Target, an Hsp70 family protein from Rhodobacterales (possibly one domain of it): MARQSRSLGIDFGTSNSAAGYLVDGQPRLVTMAPGQTTLPSTFFFDFETRRTLIGEGANRALIDGAEGRFMRALKRVLGTSLMHEPRQILNERTTFVAVIARFLAQIKAQAEAQAGAPFDHVLSGRPVVFHGVSDPREAQAQDDLRQCYLAAGFAHVDFMAEPEAAAIASPSVTAVNTSLKEWRACGNRARILSDTIDSR
Starting binder, a nanobody of 119 residues: EVQLVESGGGVVQPGGSLRLSCAASGSSLTILESAWYRQAPGKQRELVALITDNGKTGSADSVKGRFTISRVNAKDTVYLQMNSLRPEDTALYYCYMLIFSYFNAQDYWGQGTLVTVSS

The predicted pose of the binder on its target:
């Protein structure tokens, strides 16, 4: 029986997203589609069925001309006043917190289906696209993303420490691998979560 | 299509002042963030100052106390007030905006306006 962490690592990227978790202390990436460990950061809400599609499913719905709302690059809205302003978005009045939460909830569900177990903790990559530590929007963006994770059904939300040398060539996959490395480097947190799943 | 138009560049003596402006054209725009970047010959483009849609600002250490970014409410225009100019401020200055329209958030860049600080 493989030991699995209760934590899901997520990189919610502007163009692509990725997720992963630990099995016997080793990283395992979530398969988003056959042969793919990244997911386009796209969202489609079908007005008739009221279903939410993400990634390639969202892209297909757009191409097929389905009646609904297509959105992309929602990460770029984080930290702005648009996040909390009620608007007509999903053929109903809602906020971008709720929209992004639906996207993240589908990643959570796909990860749980693959792992065969629930994830109640998320370790999120810190967004590099928020212009570093001097950007006045960065703190608000992190708080907004925390709210999105909570609305997506995670009970606990942590952000990885910002590494000094986080130069990443393949942002979504590399950022998730960096998050998993931070889990191992922070030893105590990953060990505690692993012990909770396996020992308790 | 959204276009950014900069103006206000020119030649000025050290210690002088200039005010750059940048206007976004288009309908139904929501500007999420505005900024000024600069690029001196032989150097990489660098952030000078930014302003968020709720009015918070940030700036590079090299220009703090000398440059002020601002935005006029109800206008799609951002300004950079540049005081106490130095020869090392000579650069091509680019306007940047993050704009949400048609359910998409995209970055837009101006073509640049030249600032030359020389005696």
């Amino acid at each position: 029986m493989a030991r699995q962490s209760r934590s899901l690592g997520i990189d919610f990227g502007t163009s692509n997203s990725a997720a992963g978790y630990l099995v016997d202390g080793q990283p395992r990436l979530v398969t988003m589609a056959p042969g793919q460990t990244t997911l386009p950061s796209t969202f489609f809400f079908d007005f008739e069925t009221r279903r939410t599609l993400i990634g390639e499913g969202a892209n297909r719905a757009l191409i097929d001309g389905a009646e609904g709302r297509f959105m992309r690059a929602l990460k770029r809205v984080l930290g702005t006043s648009l996040m909390h302003e009620p608007r007509q978005i999903l053929n109903e009045r809602t906020t971008f917190v709720a929209v992004i939460a639906r996207f993240l909830a589908q990643i959570k569900a796909q990860a749980e289906a693959q792992a065969g177990a629930p994830f109640d903790h998320v370790l999120s990559g810190r967004p590099v696209v928020f212009h570093g530590v001097s950007d006045p929007r960065e703190a608000q963006a992190q708080d907004d993303l925390r709210q999105c994770y909570l609305a997506a059904g995670f009970a606990h939300v942590d952000f990885m420490a910002e590494p000094e040398a986080a130069a990443i060539a393949s942002p979504s996959v590399t950022a998730v691998n960096t998050s998993l490395k931070e889990w191992r480097a922070c030893g105590n947190r990953a060990r505690i979560l692993s012990d909770t799943i396996d020992s308790r | 299509e959204v276009q950014l138009v900069e103006s206000g560049g020119g030649v000025v003596q050290p210690g002088g002042s200039l005010r750059l402006s940048c206007a976004a054209s288009g309908s139904s725009l929501t500007i999420l963030e505005s900024a000024w970047y600069r690029q001196a010959p032989g150097k990489q483009r660098e952030l000078v100052a930014l302003i968020t849609d709720n009015g918070k600002t940030g700036s590079a250490d090299s220009v703090k106390g000398r440059f002020t970014i601002s935005r006029v409410n109800a206008k799609d225009t951002v300004y950079l007030q540049m005081n106490s100019l130095r020869p090392e401020d000579t650069a091509l200055y680019y306007c940047y905006m993050l704009i949400f329209s048609y359910f998409n958030a995209q970055d837009y860049w101006g073509q640049g306006t030249l600032v030359t600080v020389s005696s």

Residues are numbered sequentially along each chain, so the nanobody numbers follow no antibody scheme. No laboratory measurements stand behind this account: the structures and the binding outcomes are all computed predictions.

The site on the target is rich in arginine. Arg69, Met71, Arg72, Arg87 and Ile89 lie on strands, beside helical Arg76, Val77 and Phe96. Loops supply Thr80, Ser81 and Leu82 on one side and Asp135 and Pro136 on another, next to Arg137. In the starting model, the binder's CDR3 covers the strands and helices: Phe100 sits against Val77, Leu82 and Phe96, Phe103 against Arg69, Met71 and Ile89, and Asp107 forms a salt bridge with Arg76. CDR1 and CDR2 reach the loops. This starting binder is the first parent, and each round changes the current parent.

Should tyrosine in place of Asp53, together with asparagine in place of Thr57, be avoided?
Prediction: Yes, binding drops by a large margin, and the parent stays. In CDR2, the parent's Asp53 touches the target's Thr80 and hydrogen-bonds to Ser81, both side chain and backbone. Thr57 only grazes Pro136. The variant has no reliable modelled placement, so its new contacts can't be read. Tyrosine's bulk and lack of charge probably suit Asp53's place poorly, though the pair was tested together.

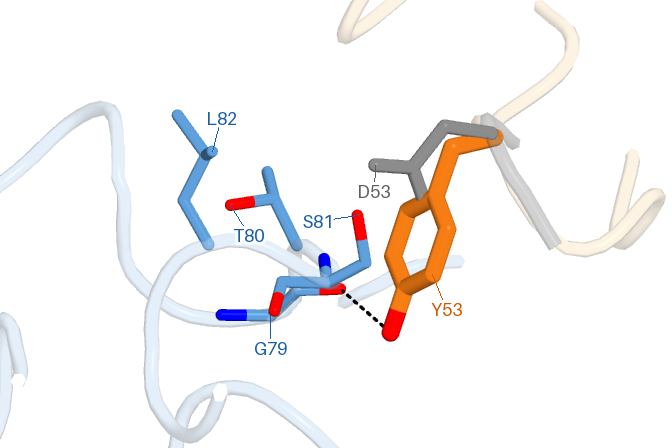
Tyrosine in place of the binder's Asp53 (old side chain gray, new one orange), near the target's Thr80, Ser81 and Leu82 (blue). Throughout, dashed lines are the polar contacts of just the one model drawn; the description keeps to bonds found in a majority of the models.

Will the target be bound less tightly after aspartate replaces Thr57 and leucine replaces Phe103?
Prediction: Yes, much less tightly, so the parent is kept. Phe103, in CDR3, lies against the target's Arg69, Met71 and Ile89, while Thr57 has only its slight contact with Pro136. The model can't position this variant with confidence. Leucine is still greasy but has no aromatic ring, which may matter here; the aspartate could also contribute.

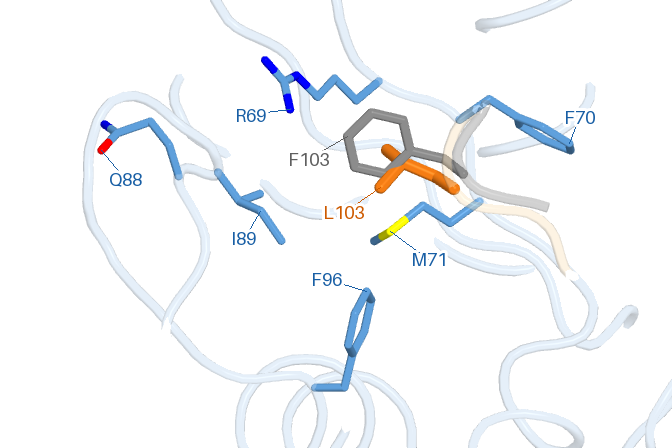
Leucine in place of the binder's Phe103, near the target's Arg69, Met71, Ile89 and Phe96.

Were the binder to carry lysine in place of Leu50 and glycine in place of Ala105, how would it fare against the parent?
Prediction: Likely far worse, and the parent remains. Leu50 of CDR2 rests on the target's Pro136, and Ala105 of CDR3 on Arg76. Neither new contact can be read from a dependable pose. A plausible inference is that charged lysine is a poor swap for a greasy side chain against proline, but glycine also removes a small contact surface.

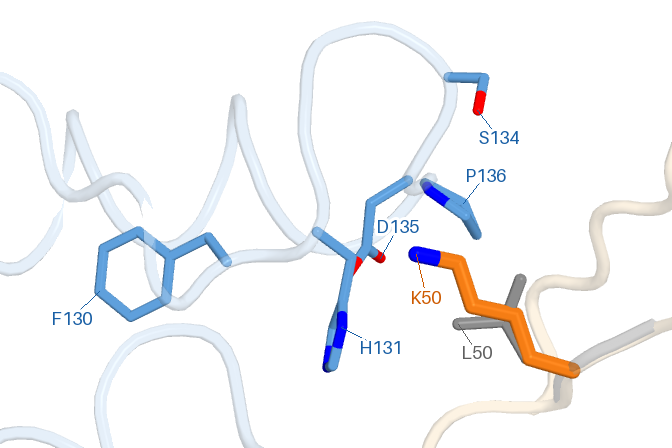
Lysine in place of the binder's Leu50, laid onto the earlier design's pose, near the target's His131, Asp135 and Pro136.

Should a set of four substitutions be avoided: alanine for Leu32, isoleucine for Leu50, isoleucine for Asp53 and lysine for Thr57?
Prediction: Yes, binding falls a long way, and the parent is unchanged. Leu32, in CDR1, covers the target's Thr80 and Leu82; Asp53 holds Ser81; Leu50 and, lightly, Thr57 meet Pro136. The variant's own contacts remain unresolved. Isoleucine's side chain cannot hydrogen-bond to Ser81 as Asp53 does, a likely cost, though the four effects can't be separated.

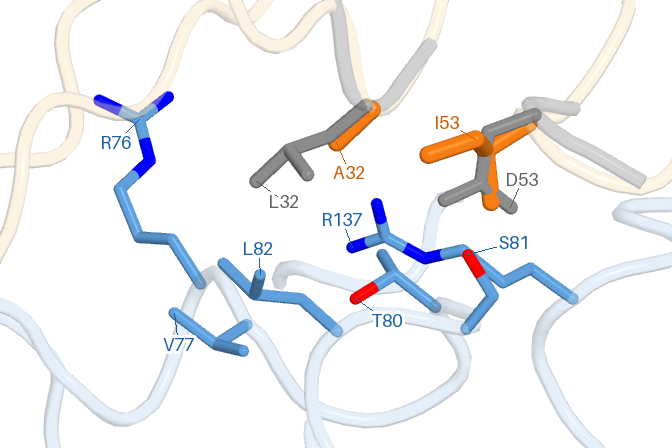
Isoleucine in place of Asp53 and alanine in place of Leu32, laid onto the earlier design's pose, near the target's Thr80, Ser81 and Leu82.

Will the target be bound less tightly after threonine replaces Leu50, asparagine replaces Asp53, tyrosine replaces Leu98 and tyrosine replaces Asn104?
Prediction: Yes, far less tightly, with no change of parent. Besides the CDR2 contacts already described, Leu98 lightly meets the target's Arg76 and Arg137, and Asn104 lies on Arg72. No trustworthy pose shows what replaces them. Asparagine keeps aspartate's approximate size but loses its charge, which may hurt; the contacts single out no culprit.

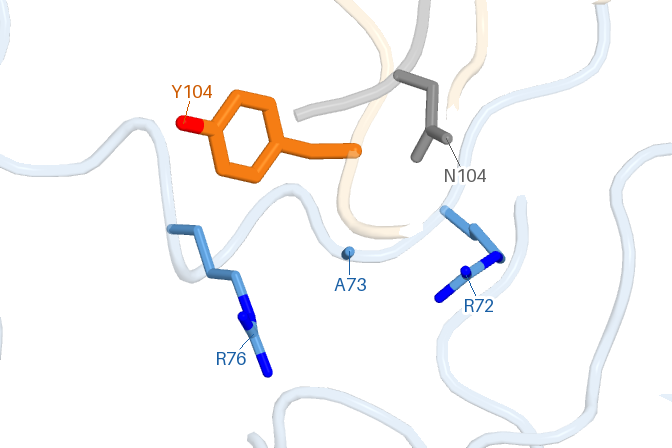
Tyrosine in place of the binder's Asn104, near the target's Arg72, Ala73 and Arg76.

Were the binder to carry arginine in place of Lys56 and isoleucine in place of Tyr96, how would it fare against the parent?
Prediction: Likely worse, so the parent holds its place. Lys56, in CDR2, lies along the target's Pro136, and Tyr96, in CDR3, has a slight contact with Arg76. The modelled interface is too uncertain to show their successors. Arginine preserves the positive charge, whereas isoleucine discards an aromatic ring and a hydroxyl, so the second change may be the costlier one.

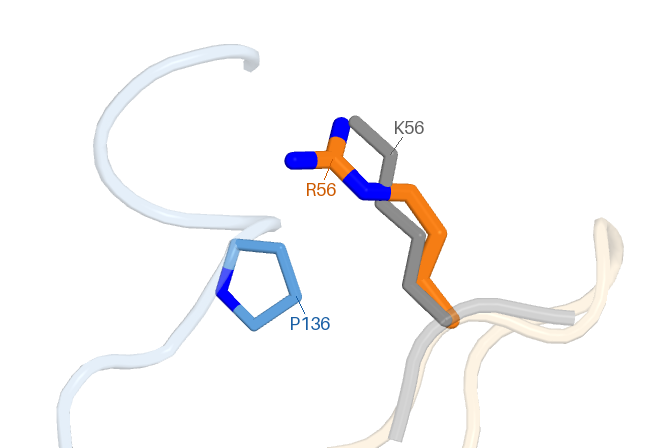
Arginine in place of the binder's Lys56, near the target's Pro136.

Should methionine in place of Thr57 and phenylalanine in place of Leu98 be avoided?
Prediction: Yes, binding drops sharply, and the parent carries on. Both original residues make only light contacts: Thr57 with the target's Pro136, Leu98 with Arg76 and Arg137. The variant can't be placed reliably. Both newcomers are larger and may crowd their surroundings, but the parent's contacts don't explain so large a loss.

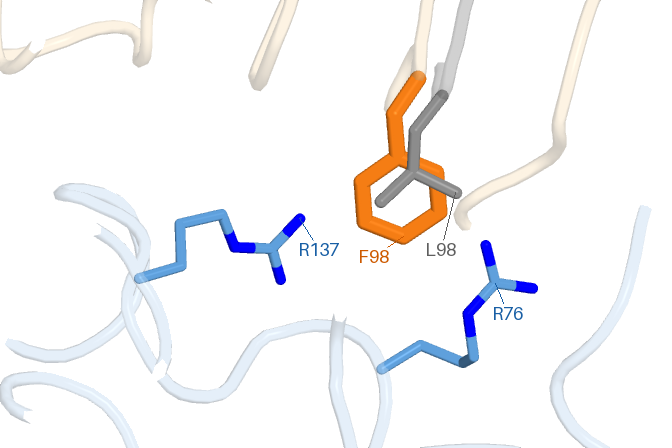
Phenylalanine in place of the binder's Leu98, near the target's Arg76 and Arg137.

Will the target be bound less tightly after tyrosine replaces Leu50, isoleucine replaces Thr57, valine replaces Tyr96 and proline replaces Ala105?
Prediction: Yes, less tightly, and the parent is retained. The first two positions face the target's Pro136, the last two Arg76. What the new side chains touch is left open by an unsure model. Tyrosine is much bulkier than leucine and may fit badly at position 50, yet any of the four could be responsible.

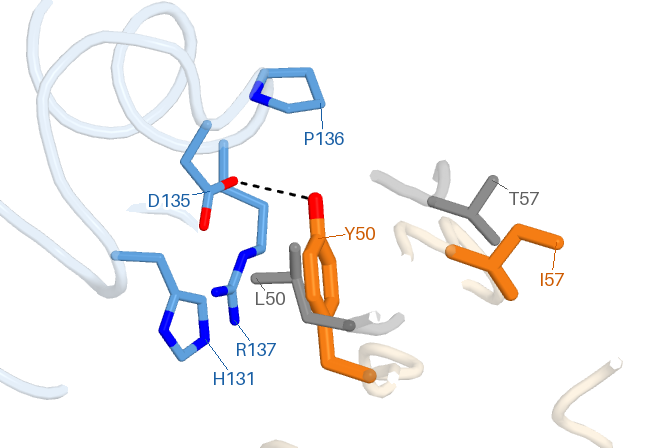
Tyrosine in place of Leu50 and isoleucine in place of Thr57, near the target's His131, Asp135 and Pro136.

Were the binder to carry glycine for Leu50, aspartate for Phe100, isoleucine for Phe103 and aspartate for Ala105, how would it fare against the parent?
Prediction: Likely far worse, leaving the parent in place. Phe100 sits among the target's Val77, Leu82 and Phe96, and Phe103 on Arg69, Met71 and Ile89. No firm pose exists for the variant. The likeliest cost is the loss of both aromatic rings, with a charge now set among greasy residues, though the shares can't be divided.

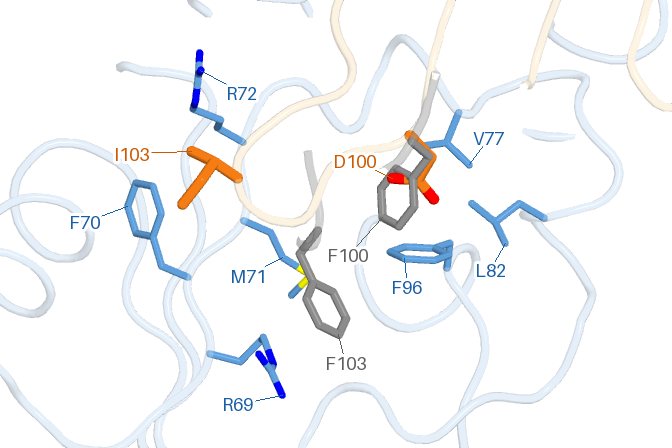
Isoleucine in place of Phe103 and aspartate in place of Phe100, laid onto the earlier design's pose, near the target's Met71, Val77, Leu82 and Phe96.

Should isoleucine in place of Leu50 and tryptophan in place of Phe103 be avoided?
Prediction: No, they boost binding by a large margin, and this design becomes the new parent. Ile50 keeps the contact with the target's Pro136. Trp103 keeps Arg69, Met71 and Ile89 and adds Arg87 and Phe96. Elsewhere, Thr30 reaches Leu82, Glu33 lies on Arg137 and Thr52 gains Pro136. Tryptophan's larger aromatic surface plausibly helps, but the pair isn't separated.

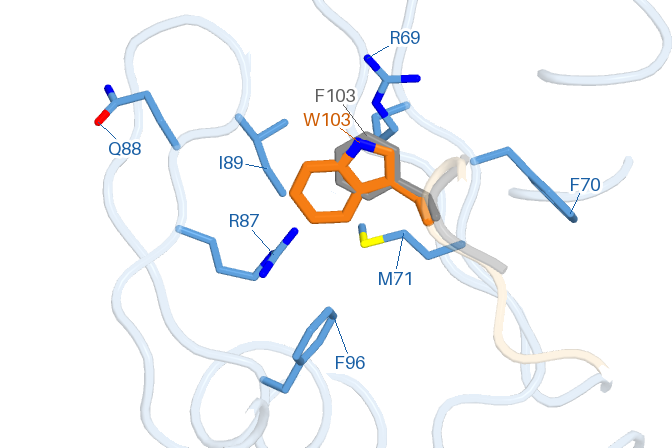
Tryptophan in place of the binder's Phe103, near the target's Arg69, Met71, Arg87, Ile89 and Phe96.

Will the target be bound less tightly after leucine replaces Ile50, phenylalanine replaces Leu98, arginine replaces Ser101 and phenylalanine replaces Tyr102?
Prediction: Yes, far less tightly, so the new parent stands. Ile50 touches the target's Pro136 and Leu98 now rests on Arg76; Ser101 and Tyr102 have no lasting target contact. The variant's interface is unresolved. Leucine occupied position 50 in the starting binder, so that reversal seems unlikely to be the whole cause. The contacts don't settle the rest.

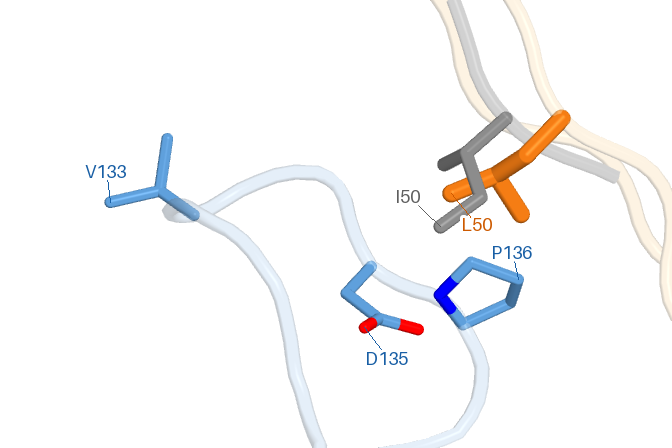
Leucine in place of the binder's Ile50, near the target's Val133, Asp135 and Pro136.

Were the binder to carry phenylalanine for Leu32, valine for Thr57, tyrosine for Leu98 and methionine for Phe100, how would it fare against the parent?
Prediction: Likely far worse, and the parent persists. Leu32 covers the target's Thr80 and Leu82, while Phe100 meets Val77, Leu82 and Phe96. The replacements have no dependable placement. Methionine is greasy but not aromatic, so the lost ring at position 100 may be part of the penalty, alongside three other changes.

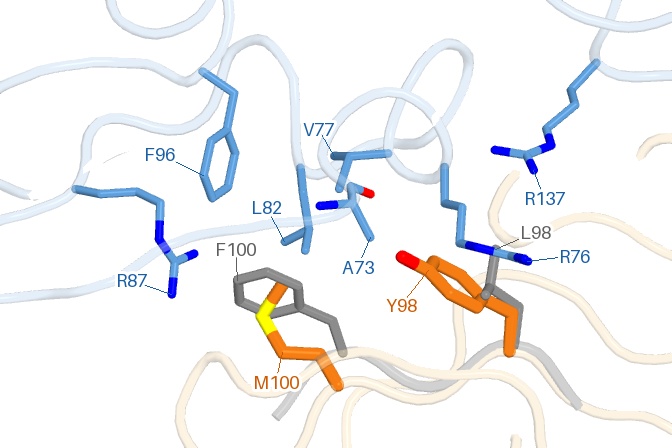
Tyrosine in place of Leu98 and methionine in place of Phe100, laid onto the earlier design's pose, near the target's Arg76, Val77, Leu82 and Phe96.

Should asparagine in place of Thr52 and phenylalanine in place of Leu98 be avoided?
Prediction: Yes, binding declines greatly, and the parent is kept. Thr52, in CDR2, touches the target's Pro136 and Arg137, and Leu98 touches Arg76. The model gives no clear view of the new contacts. Asparagine lacks threonine's methyl group and may suit proline less well, but the larger ring at position 98 is an equally open suspect.

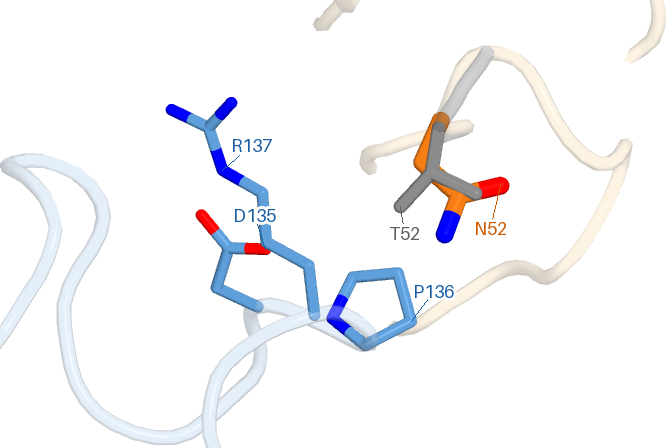
Asparagine in place of the binder's Thr52, near the target's Asp135, Pro136 and Arg137.

Will the target be bound less tightly after arginine replaces Thr30 and proline replaces Ala105?
Prediction: No, more tightly, and the pair enters the parent. Arg30 keeps Thr30's contact with the target's Leu82, hydrogen-bonds to Ser81 and forms a salt bridge with Glu85, despite lying near like-charged Arg87. Pro105 keeps Arg76 and adds Ala73 and Val77. Asn104's side chain now hydrogen-bonds to the backbone of Arg72, though it no longer lies against that residue; Glu33 loses its packing on Arg137 and Phe100 its contact with Val77. The opposite charges at Arg30 and Glu85 plausibly help, without sole credit.

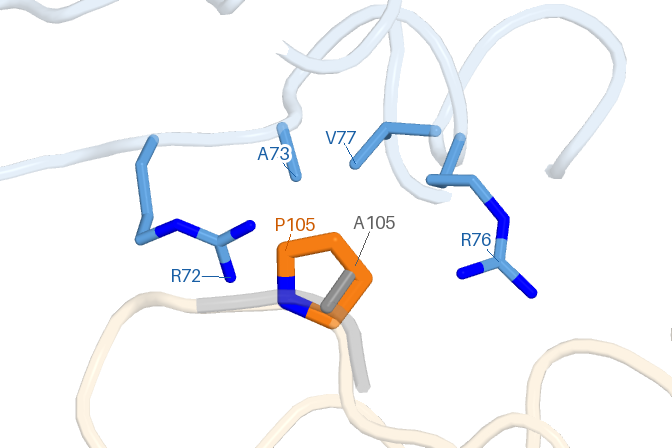
Proline in place of the binder's Ala105, near the target's Arg72, Ala73, Arg76 and Val77.

Were the binder to carry arginine in place of Leu98 and tyrosine in place of Phe100, how would it fare against the parent?
Prediction: Likely far worse, so the parent is untouched. Here the new contacts are visible. Arg98 still touches the target's Arg76 but sits close to both Arg76 and Arg137. Tyr100 keeps Leu82 and Phe96 but loses Arg87, as does Trp103. Repulsion between like charges around position 98 is a reasonable inference, with the change at 100 possibly adding to it.

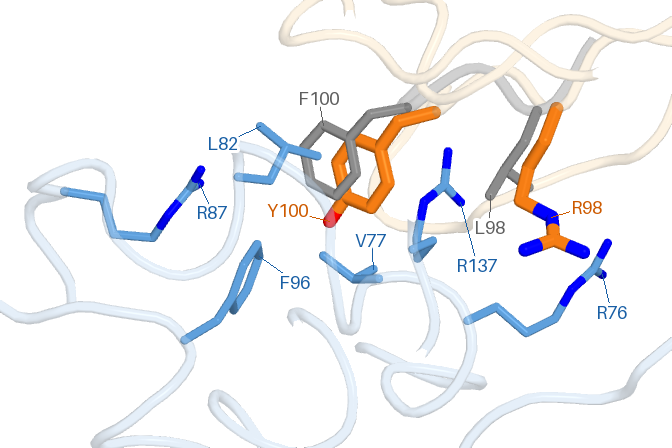
Tyrosine in place of Phe100 and arginine in place of Leu98, near the target's Arg76, Leu82, Arg87, Phe96 and Arg137.

Should threonine for Asn54, alanine for Gly58, aspartate for Tyr102 and aspartate for Gln106 be avoided?
Prediction: No, they boost binding, and all four are carried forward. Asn54, Tyr102 and Gln106 had no lasting target contact, and Gly58 only brushed Val133, Ser134 and Pro136. Now Thr54 lightly meets Ser81, Ala58 rests on Pro136, Asp102 forms a salt bridge with Arg69, and Asp106 forms one with Arg72. Glu33 and Asn104 also regain their packing on Arg137 and Arg72. The two new acid–arginine pairs are a likely source of the gain, though the set wasn't split.

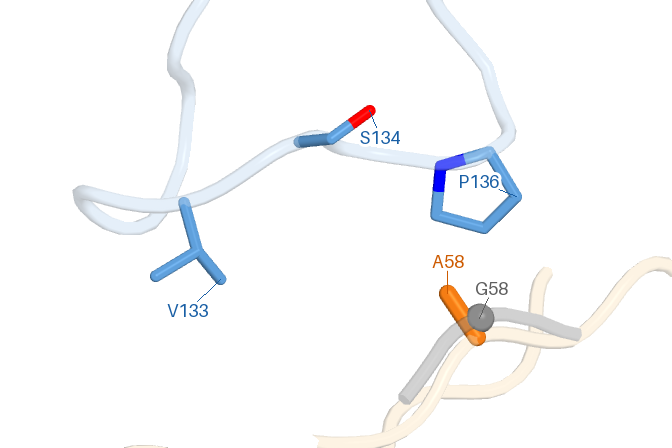
Alanine in place of the binder's Gly58, near the target's Val133, Ser134 and Pro136.

That last design is the best overall, and it is predicted to bind far better than the starting binder: EVQLVESGGGVVQPGGSLRLSCAASGSSLRILESAWYRQAPGKQRELVAIITDTGKTASADSVKGRFTISRVNAKDTVYLQMNSLRPEDTALYYCYMLIFSDWNPDDYWGQGTLVTVSS

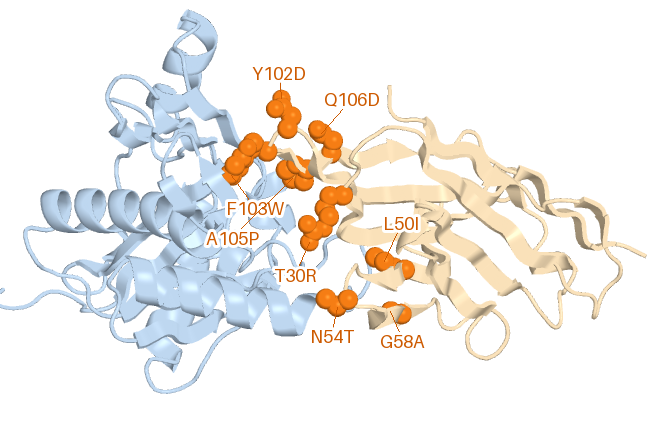
The whole final complex, with the target pale blue, the binder pale orange, and the side chains that differ from the start shown as orange spheres.

What does this target want from a binder? The predictions favor broad aromatic side chains at two CDR3 positions: tryptophan at 103, over Arg69, Met71, Arg87, Ile89 and Phe96, and phenylalanine at 100, against Leu82 and Phe96. Leucine and isoleucine at 103, and aspartate, methionine and tyrosine at 100, appear only in losing sets.

Around them, the target's arginines favor acids: Asp102 pairs with Arg69, Asp106 with Arg72, Asp107 with Arg76 and Glu33 with Arg137. A positive charge looks useful at position 30, where Glu85 is in reach, but risky at 98, between Arg76 and Arg137. Leucine is the safer choice at 98, since phenylalanine and tyrosine also fall only in losing sets.

On the loops, Asp53 is worth keeping for Ser81, and Leu32 for Thr80 and Leu82. Near Pro136, the predictions favor leucine or isoleucine at 50, threonine at 52 and 57, and small alanine at 58; lysine, threonine, tyrosine and glycine at 50 all came with losses. Proline at 105 has a mixed record, losing in one set and winning in another, so its value seems to depend on its partners. Every round changed at least two residues, so these position-by-position lessons are inferences, not isolated effects.